Mutating a minibinder against TsaE

The target is the tRNA threonylcarbamoyladenosine biosynthesis protein TsaE from Alphaproteobacteria.

Target sequence: MTASRFDPQPDTGLADAPFDLPDETATAHLGAALAGLLRVGDVVALRGDLGAGKTALARAIIRARVGDPIAEVPSPTFTLLQTYDGTDGLPLAHYDLYRLDRPEDVFELDFDDALASGATLIEWPDRLGPLLPRDRLDLTLTIAGPTARHAVLTASGLAWADRLKSLRA

Starting minibinder: NPNGRRLTFREMLRIAMRTARQAMRDAGKADARVRAVKVAEEGDTLIFTVNFRDSRGERTVVVVAVRAN

The predicted pose of the binder on its target:
């Protein structure tokens, strides 16, 4: 029954939560914790420069939901969309929108269905412009060292505000 | 593209997805949902591999090659 130990502000980054990720094990732990909080309709927007670790974190979340390593086809291929069936039945869609030119083209990839049926992980979320769901978790990665990353998690809207607090506990 | 220019990635994606969905309709599987889209580049050609799954869980893969020119 204590007052908030931080001073939340409405909808403009109030629930920022910094995490130091000194190695891949820390990234896997964050991924697993996030995976455990996912619900139908959730969007996790993965931000950061190329090489910042967005795909590695996406894989950690996916691995925690599906239980198996994810094999990827080597270059020259790339994946716009891959979906997964979690062991608990929660569908998980992973979008990489790096090559997307117009936001509305995401509907060629059944984005409405993904949002309605399960949780959605989005790399390069700014490609969606106004179509990026306002109720979401933003996760921004920056490089802190050869294996180290710094993550800032920001709840946009109300759905993640309380769940983000549980990640810090 | 009205000026005879090379197709953009956007235009090629739209062609590929419309083609793949038409193939699914022609096969009587219009209810199928997209489960994966992968792209390979071969010169001026993009090769789209589109995975569908219908409500019964049946999987179908449609491969569409789209040339930029």
């Amino acid at each position: 029954m204590t007052a908030s130990r931080f001073d939340p502000q409405p909808d403009t980054g109030l629930a920022d939560a910094p995490f130091d990720l000194p190695d891949e094990t820390a990234t896997a732990h964050l991924g697993a914790a996030l995976a455990g909080l996912l619900r139908v309709g959730d969007v996790v927007a993965l931000r950061g420069d190329l090489g910042a670790g967005k795909t590695a974190l996406a894989r950690a979340i996916i691995r925690a939901r599906v239980g198996d390593p994810i094999a990827e086809v080597p270059s020259p291929t790339f994946t716009l969309l891959q979906t997964y069936d979690g062991t608990d039945g929660l569908p998980l869609a992973h979008y990489d929108l790096y090559r997307l030119d117009r936001p509305e083209d995401v509907f060629e990839l059944d984005f409405d269905d993904a949002l309605a049926s399960g949780a959605t992980l989005i790399e390069w979320p700014d490609r969606l412009g106004p179509l990026l769901p306002r109720d979401r978790l933003d996760l921004t990665l920056t490089i802190a060292g050869p294996t180290a990353r710094h993550a800032v998690l920001t709840a946009s809207g109300l759905a993640w505000a309380d769940r983000l607090k549980s990640l810090r506990a | 593209n009205p000026n005879g220019r090379r197709l953009t990635f956007r235009e090629m994606l739209r062609i590929a997805m419309r083609t793949a969905r038409q193939a699914m309709r022609d096969a009587g599987k219009a209810d199928a949902r997209v489960r994966a889209v992968k792209v390979a580049e071969e010169g001026d050609t993009l090769i789209f591999t589109v995975n569908f799954r219908d409500s019964r869980g049946e999987r179908t893969v449609v491969v569409v090659a789209v040339r930029a020119n």

All structures here are computed rather than measured, and every effect on binding is a judgment drawn from how a predictive model rates the interface.

The first round changes R to V at position 14, in the binder's first helix, and is predicted to be tolerated. Valine rests against the target's E108 as arginine does, so that contact seems not to need a positive charge. Binder R10 loses a salt bridge to target E104 at no evident cost. The starting design remains the running best.

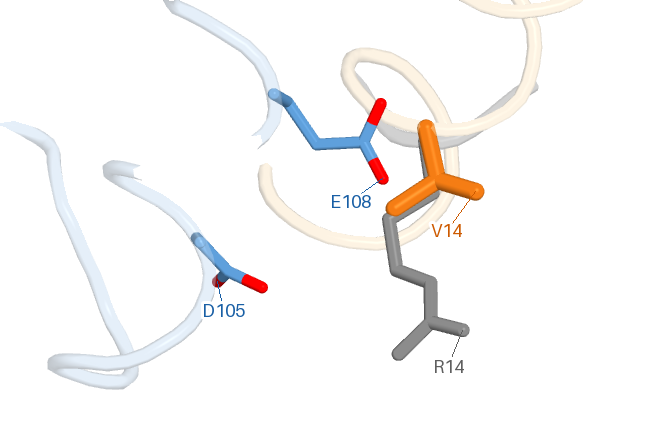
R to V at position 14 near target D105 and E108, with the old side chain gray, the new one orange and target residues blue. Only one of the repeated predictions is pictured each time, with dashes for its possible hydrogen bonds; a bond that most other predictions lack is treated as absent in the text.

One helical turn along, M to K at position 17 is predicted to be severely damaging and is dropped. Methionine lies against target E108. Lysine keeps that contact, hydrogen bonds to the E108 backbone and pairs with target D110, but binder R21 loses its own bond to that backbone, and binder F9 and R10 lose contacts too. The new charge may compete with R21 and unsettle the helix.

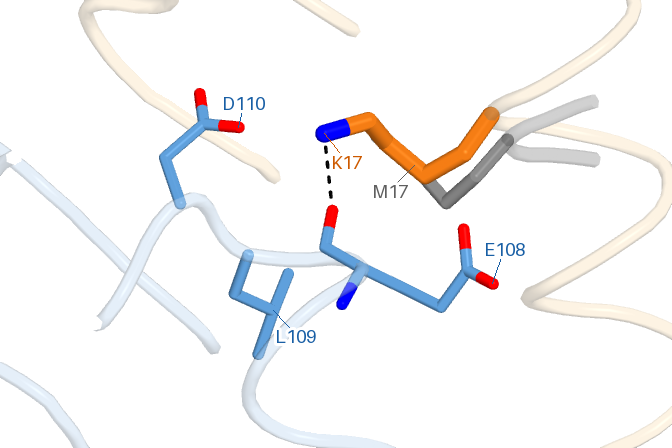
M to K at position 17, with target E108, L109 and D110.

In the second strand, R to K at position 53 is computed to be neutral. Either side chain forms a salt bridge with target D85, suggesting that an amine serves as well as a guanidinium group here. The running best keeps arginine.

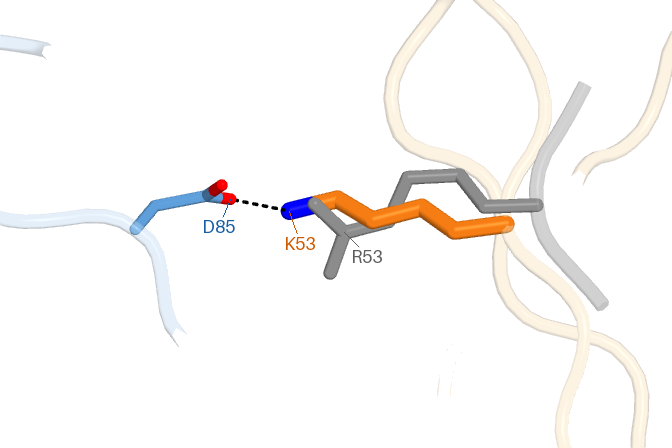
R to K at position 53, beside target D85.

R to I at position 35, in the first strand, is expected to leave affinity about the same. Isoleucine gives up arginine's salt bridge to target D85 and its side-chain hydrogen bond to target T83, while the backbone bonds and packing with T83 survive. Those surviving contacts probably matter more. With no gain, the mutation is not kept.

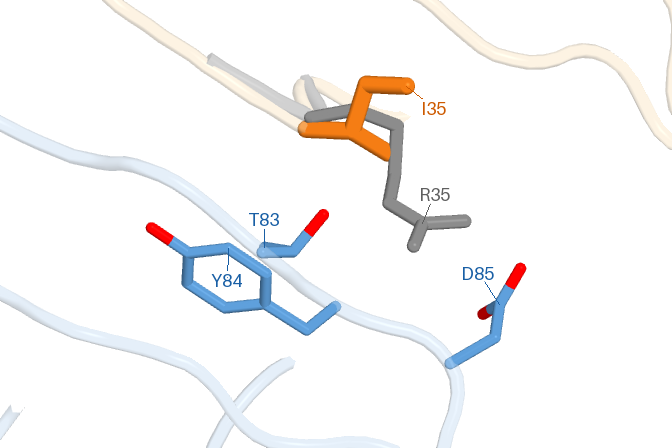
R to I at position 35, with target T83, Y84 and D85.

Back in the helix, L to E at position 13 is predicted to diminish binding sharply and is rejected. Leucine grazes the target's L80, L100, D105 and L109, whereas the variant cannot be placed reliably on the target. A carboxylate is likely a poor match for three leucines and another acid.

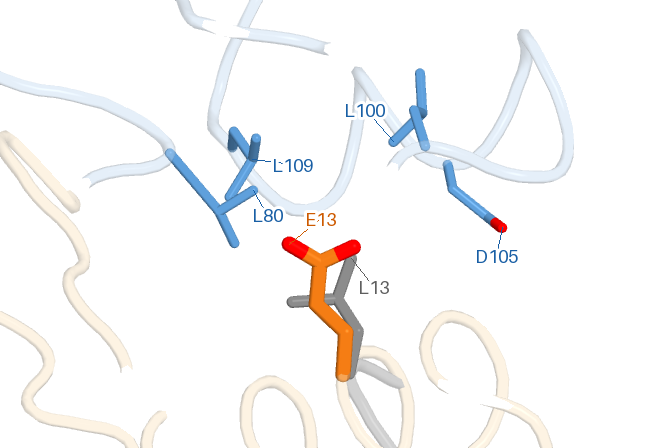
L to E at position 13, overlaid on the earlier design's pose, with target L80, L100, D105 and L109.

M to H at position 17 is computed to be highly unfavorable. No dependable bound arrangement emerges, so the fate of methionine's contact with target E108 is unknown. Together with the lysine result, this suggests a preference for a flexible, nonpolar side chain, and methionine stays.

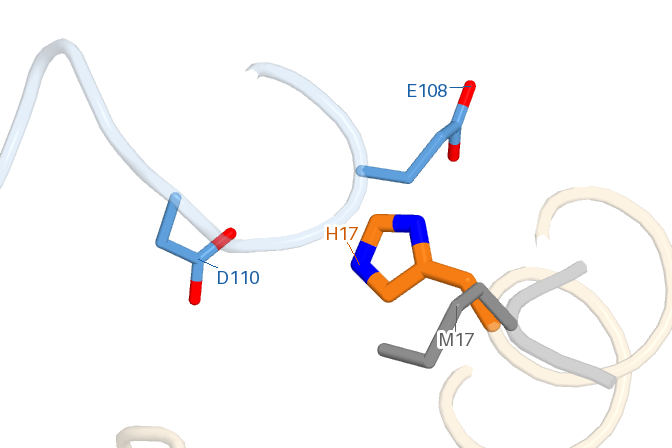
M to H at position 17, near target E108 and D110.

The next round combines R to D at position 14 with V to I at position 37, and is expected to reduce affinity greatly. In the running best, R14 touches target E108, while V37 pairs its backbone with target L80 and L81 and nestles against L80 and L109. The variant's placement is uncertain. Charge repulsion or crowding could be responsible, and neither mutation is kept.

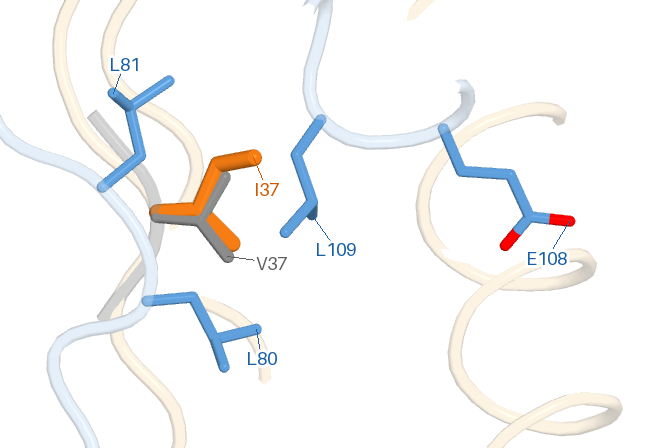
V to I at position 37, with target L80, L81, E108 and L109.

Alone, R to D at position 14 is predicted to be damaging and is also set aside. Packing against target E108 gives way to two negative charges close together. Since valine is tolerated, repulsion is a likelier cause than the loss of arginine. The previous pair fares worse still, which suggests that isoleucine at position 37 adds a penalty there.

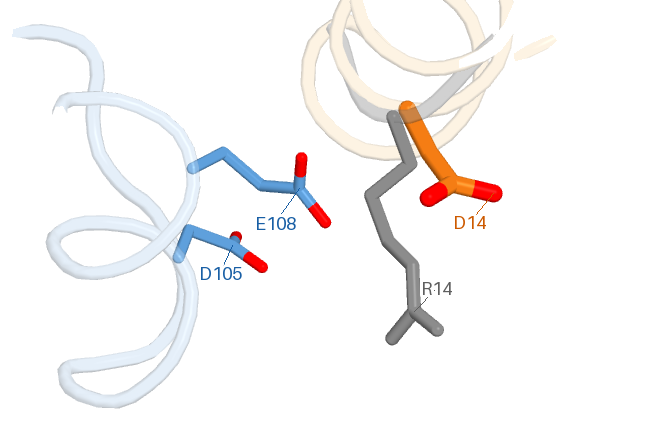
R to D at position 14, near target D105 and E108.

Pairing F to Y at position 9 with R to I at position 35 is computed to be unfavorable, so the running best stands. From the helix, phenylalanine contacts target F78, L80 and R99, but tyrosine retains only R99. Binder I35 holds its backbone bonds to target T83 without packing against it. Because isoleucine alone is tolerated, suspicion falls on tyrosine's hydroxyl, which may not suit this largely nonpolar patch.

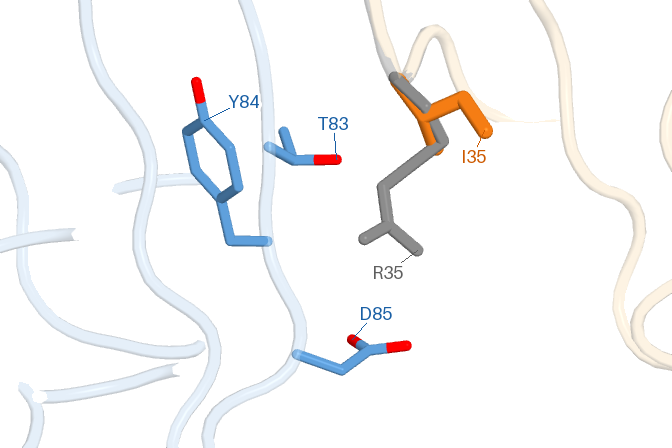
R to I at position 35 in the double mutant, with target T83, Y84 and D85.

R to H at position 10, in the helix, is predicted to boost binding and gives a new running best. Arginine forms salt bridges with target E104 and D105 but sits close to the target's positive R102. Histidine preserves the backbone hydrogen bond to target D101 and the packing against D101, R102 and D105, and it hydrogen bonds to D105. Binder L13 now settles against D105 too. A compact, mostly neutral ring plausibly satisfies the aspartate without repelling R102.

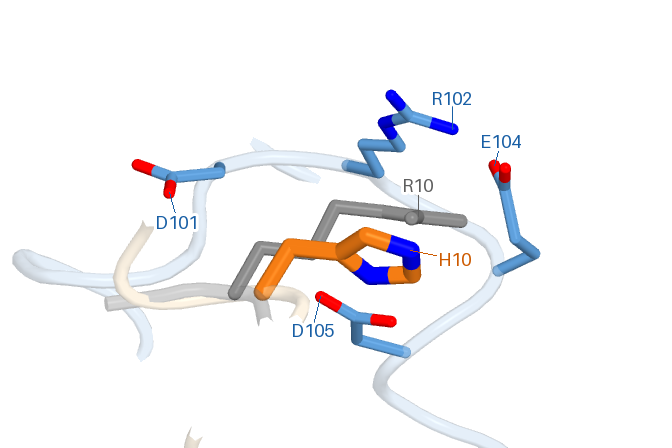
R to H at position 10, among target D101, R102, E104 and D105.

With H10 carried forward, A to S at position 36 is predicted to be tolerated. Both small side chains reach from the first strand to target Q82, and the hydroxyl finds no new partner. Neighboring binder R35 stops packing against target T83, with little apparent effect. Alanine stays.

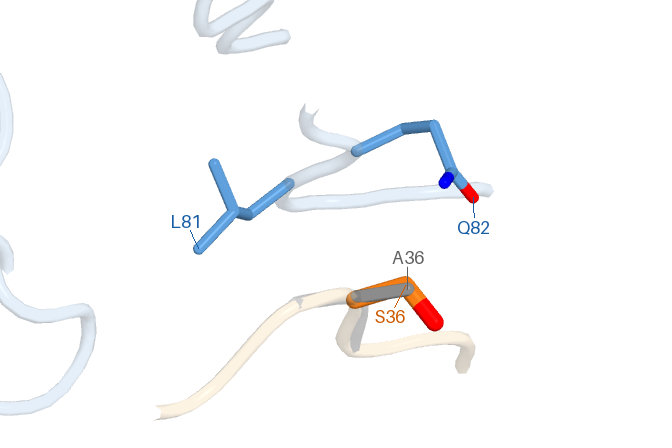
A to S at position 36, beside target L81 and Q82.

Together, T to L at position 8 and R to E at position 18 are expected to reduce affinity, and both are discarded. Loop position 8 only brushes target D101 either way, and helix position 18 loses its faint contact with target E108. Binder H10 switches its side-chain hydrogen bond from target D105 to D101, while binder F9 and L13 lose their packing against target F78 and D105, respectively. The helix may shift, but neither mutation can be singled out.

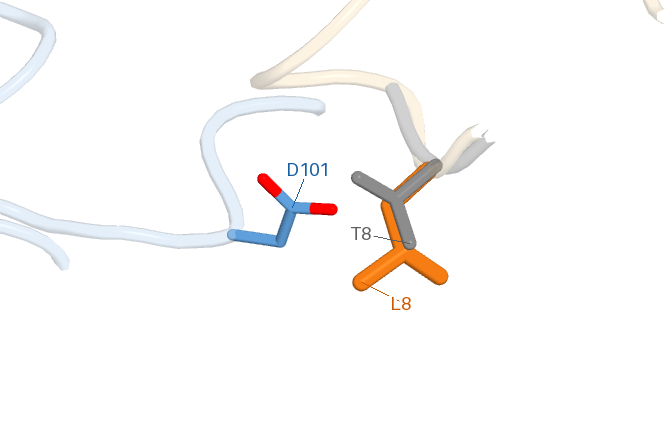
T to L at position 8, next to target D101.

A to H at position 36 is computed to be unfavorable. Histidine keeps alanine's contact with target Q82 and adds hydrogen bonds to T79 and Q82. However, binder F9, V34 and K38 no longer pack against target F78, D110 and T79, respectively. Given that serine fits, the ring's bulk probably disturbs the surrounding interface, and alanine is retained.

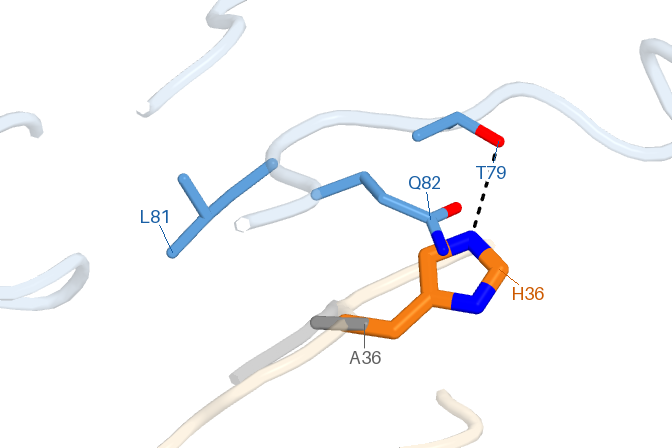
A to H at position 36, with target T79, L81 and Q82.

Further along that strand, K to E at position 38 is predicted to diminish binding and is not adopted. Both residues lean on target T79, so the contacts do not explain the result. An added negative charge may be unwelcome near a generally acidic site.

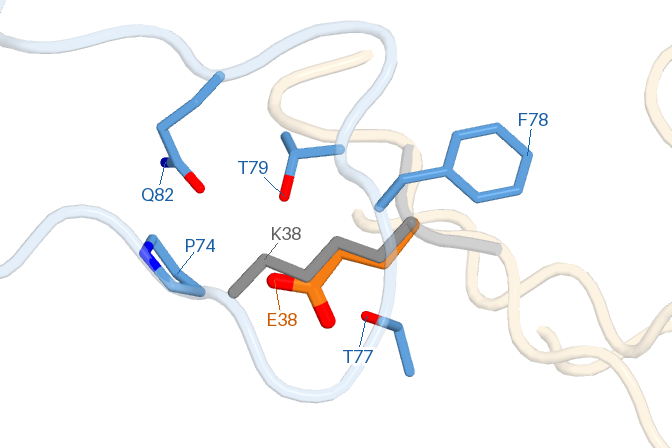
K to E at position 38, near target T77, F78, T79 and Q82.

Changing H to Y at position 10 is predicted to be very damaging. Tyrosine keeps the backbone bond to target D101 and still touches R102 and D105, but loses the hydrogen bond to D105 and the packing against D101. Binder F9, L13 and R35 also shed contacts. Merely removing arginine's charge thus seems insufficient, and histidine's size and bonding geometry likely matter. The running best keeps H10.

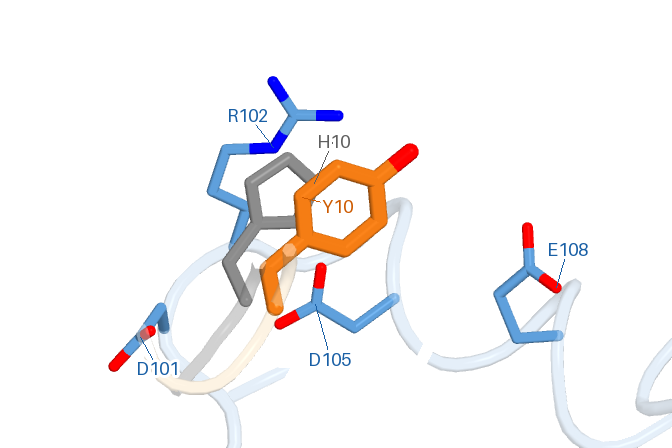
H to Y at position 10, with target D101, R102, D105 and E108.

L to F at position 13, made with R to P at position 67, is expected to enhance affinity greatly, and both enter the running best. Where leucine packs only against target D105, phenylalanine spans L80, D105, E108 and L109. Position 67, in the third strand, has no lasting target contact before or after. Binder R14 gains a salt bridge to target D105, and binder E41 gains a backbone bond to target P76, although binder F9 and H10 give up some contacts. Better filling by the aromatic ring is a plausible explanation, but proline's share is not tested separately.

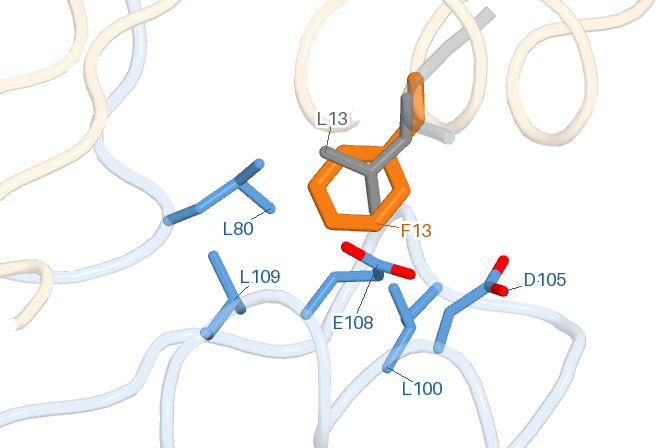
L to F at position 13, among target L80, L100, D105, E108 and L109.

N to P at position 1 plus N to R at position 51 is computed to be neutral. The terminal loop residue makes no steady contact in either form, and the new arginine in the second strand only skims target Q82. Both seem too peripheral to matter, and neither is carried forward.

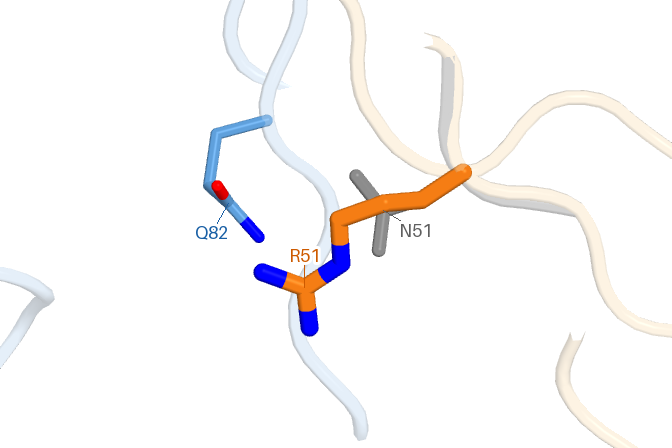
N to R at position 51, near target Q82.

K to Q at position 38 is predicted to be tolerated, leaving the running best unchanged. Glutamine lies against target T79 just as lysine does. The positive charge therefore appears dispensable, which points to the negative charge as glutamate's problem here.

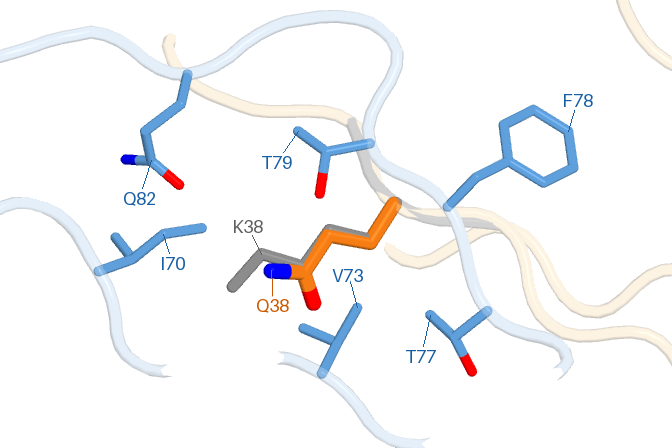
K to Q at position 38, with target residues including T77, F78, T79 and Q82.

The best design overall carries R to H at position 10, L to F at position 13 and R to P at position 67. It is predicted to bind far better than the start, with a confidently modelled interface.

Final sequence: NPNGRRLTFHEMFRIAMRTARQAMRDAGKADARVRAVKVAEEGDTLIFTVNFRDSRGERTVVVVAVPAN

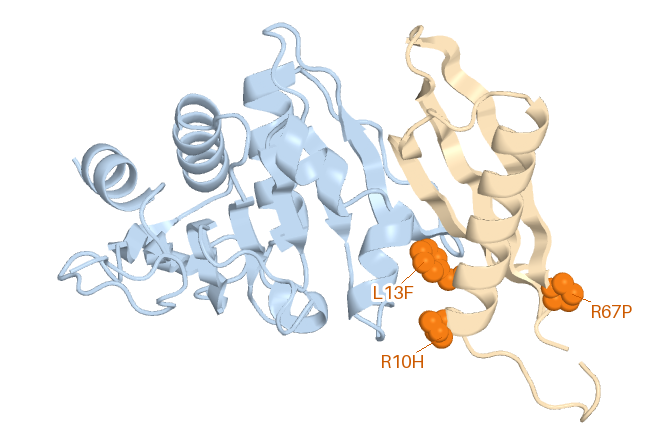
The final complex, with the target pale blue, the binder pale orange and the side chains that differ from the start as orange spheres.

Against this target, the predictions favor a binder that pairs a strand with the target's backbone from P76 to T83 and lays a helix beside it. Binder positions 35, 37, 39 and 41 supply the backbone bonds, with valines at 37 and 39 covering target F78, L80 and L109. Position 36 does best with a small side chain, and position 38 accepts lysine or glutamine.

On the helix, the predictions favor phenylalanine at 9, histidine at 10 to hydrogen bond with target D105, and methionine at 17 against target E108. Position 13 appears to want a large nonpolar side chain, though phenylalanine is tested only alongside P67. Binder arginines at 14, 21, 33, 35, 53 and 59 meet the target's acidic D85, D105, E108, D110 and D113, but those at 14 and 35 can each be replaced in the starting design without predicted loss.

The predictions argue against acids at 13, 14 and 38, lysine or histidine at 17, tyrosine at 10 and histidine at 36. On the weaker evidence of paired mutations, they also disfavor tyrosine at 9 and isoleucine at 37. An extra hydrogen bond or salt bridge is not expected to help when it comes at the price of established contacts around it.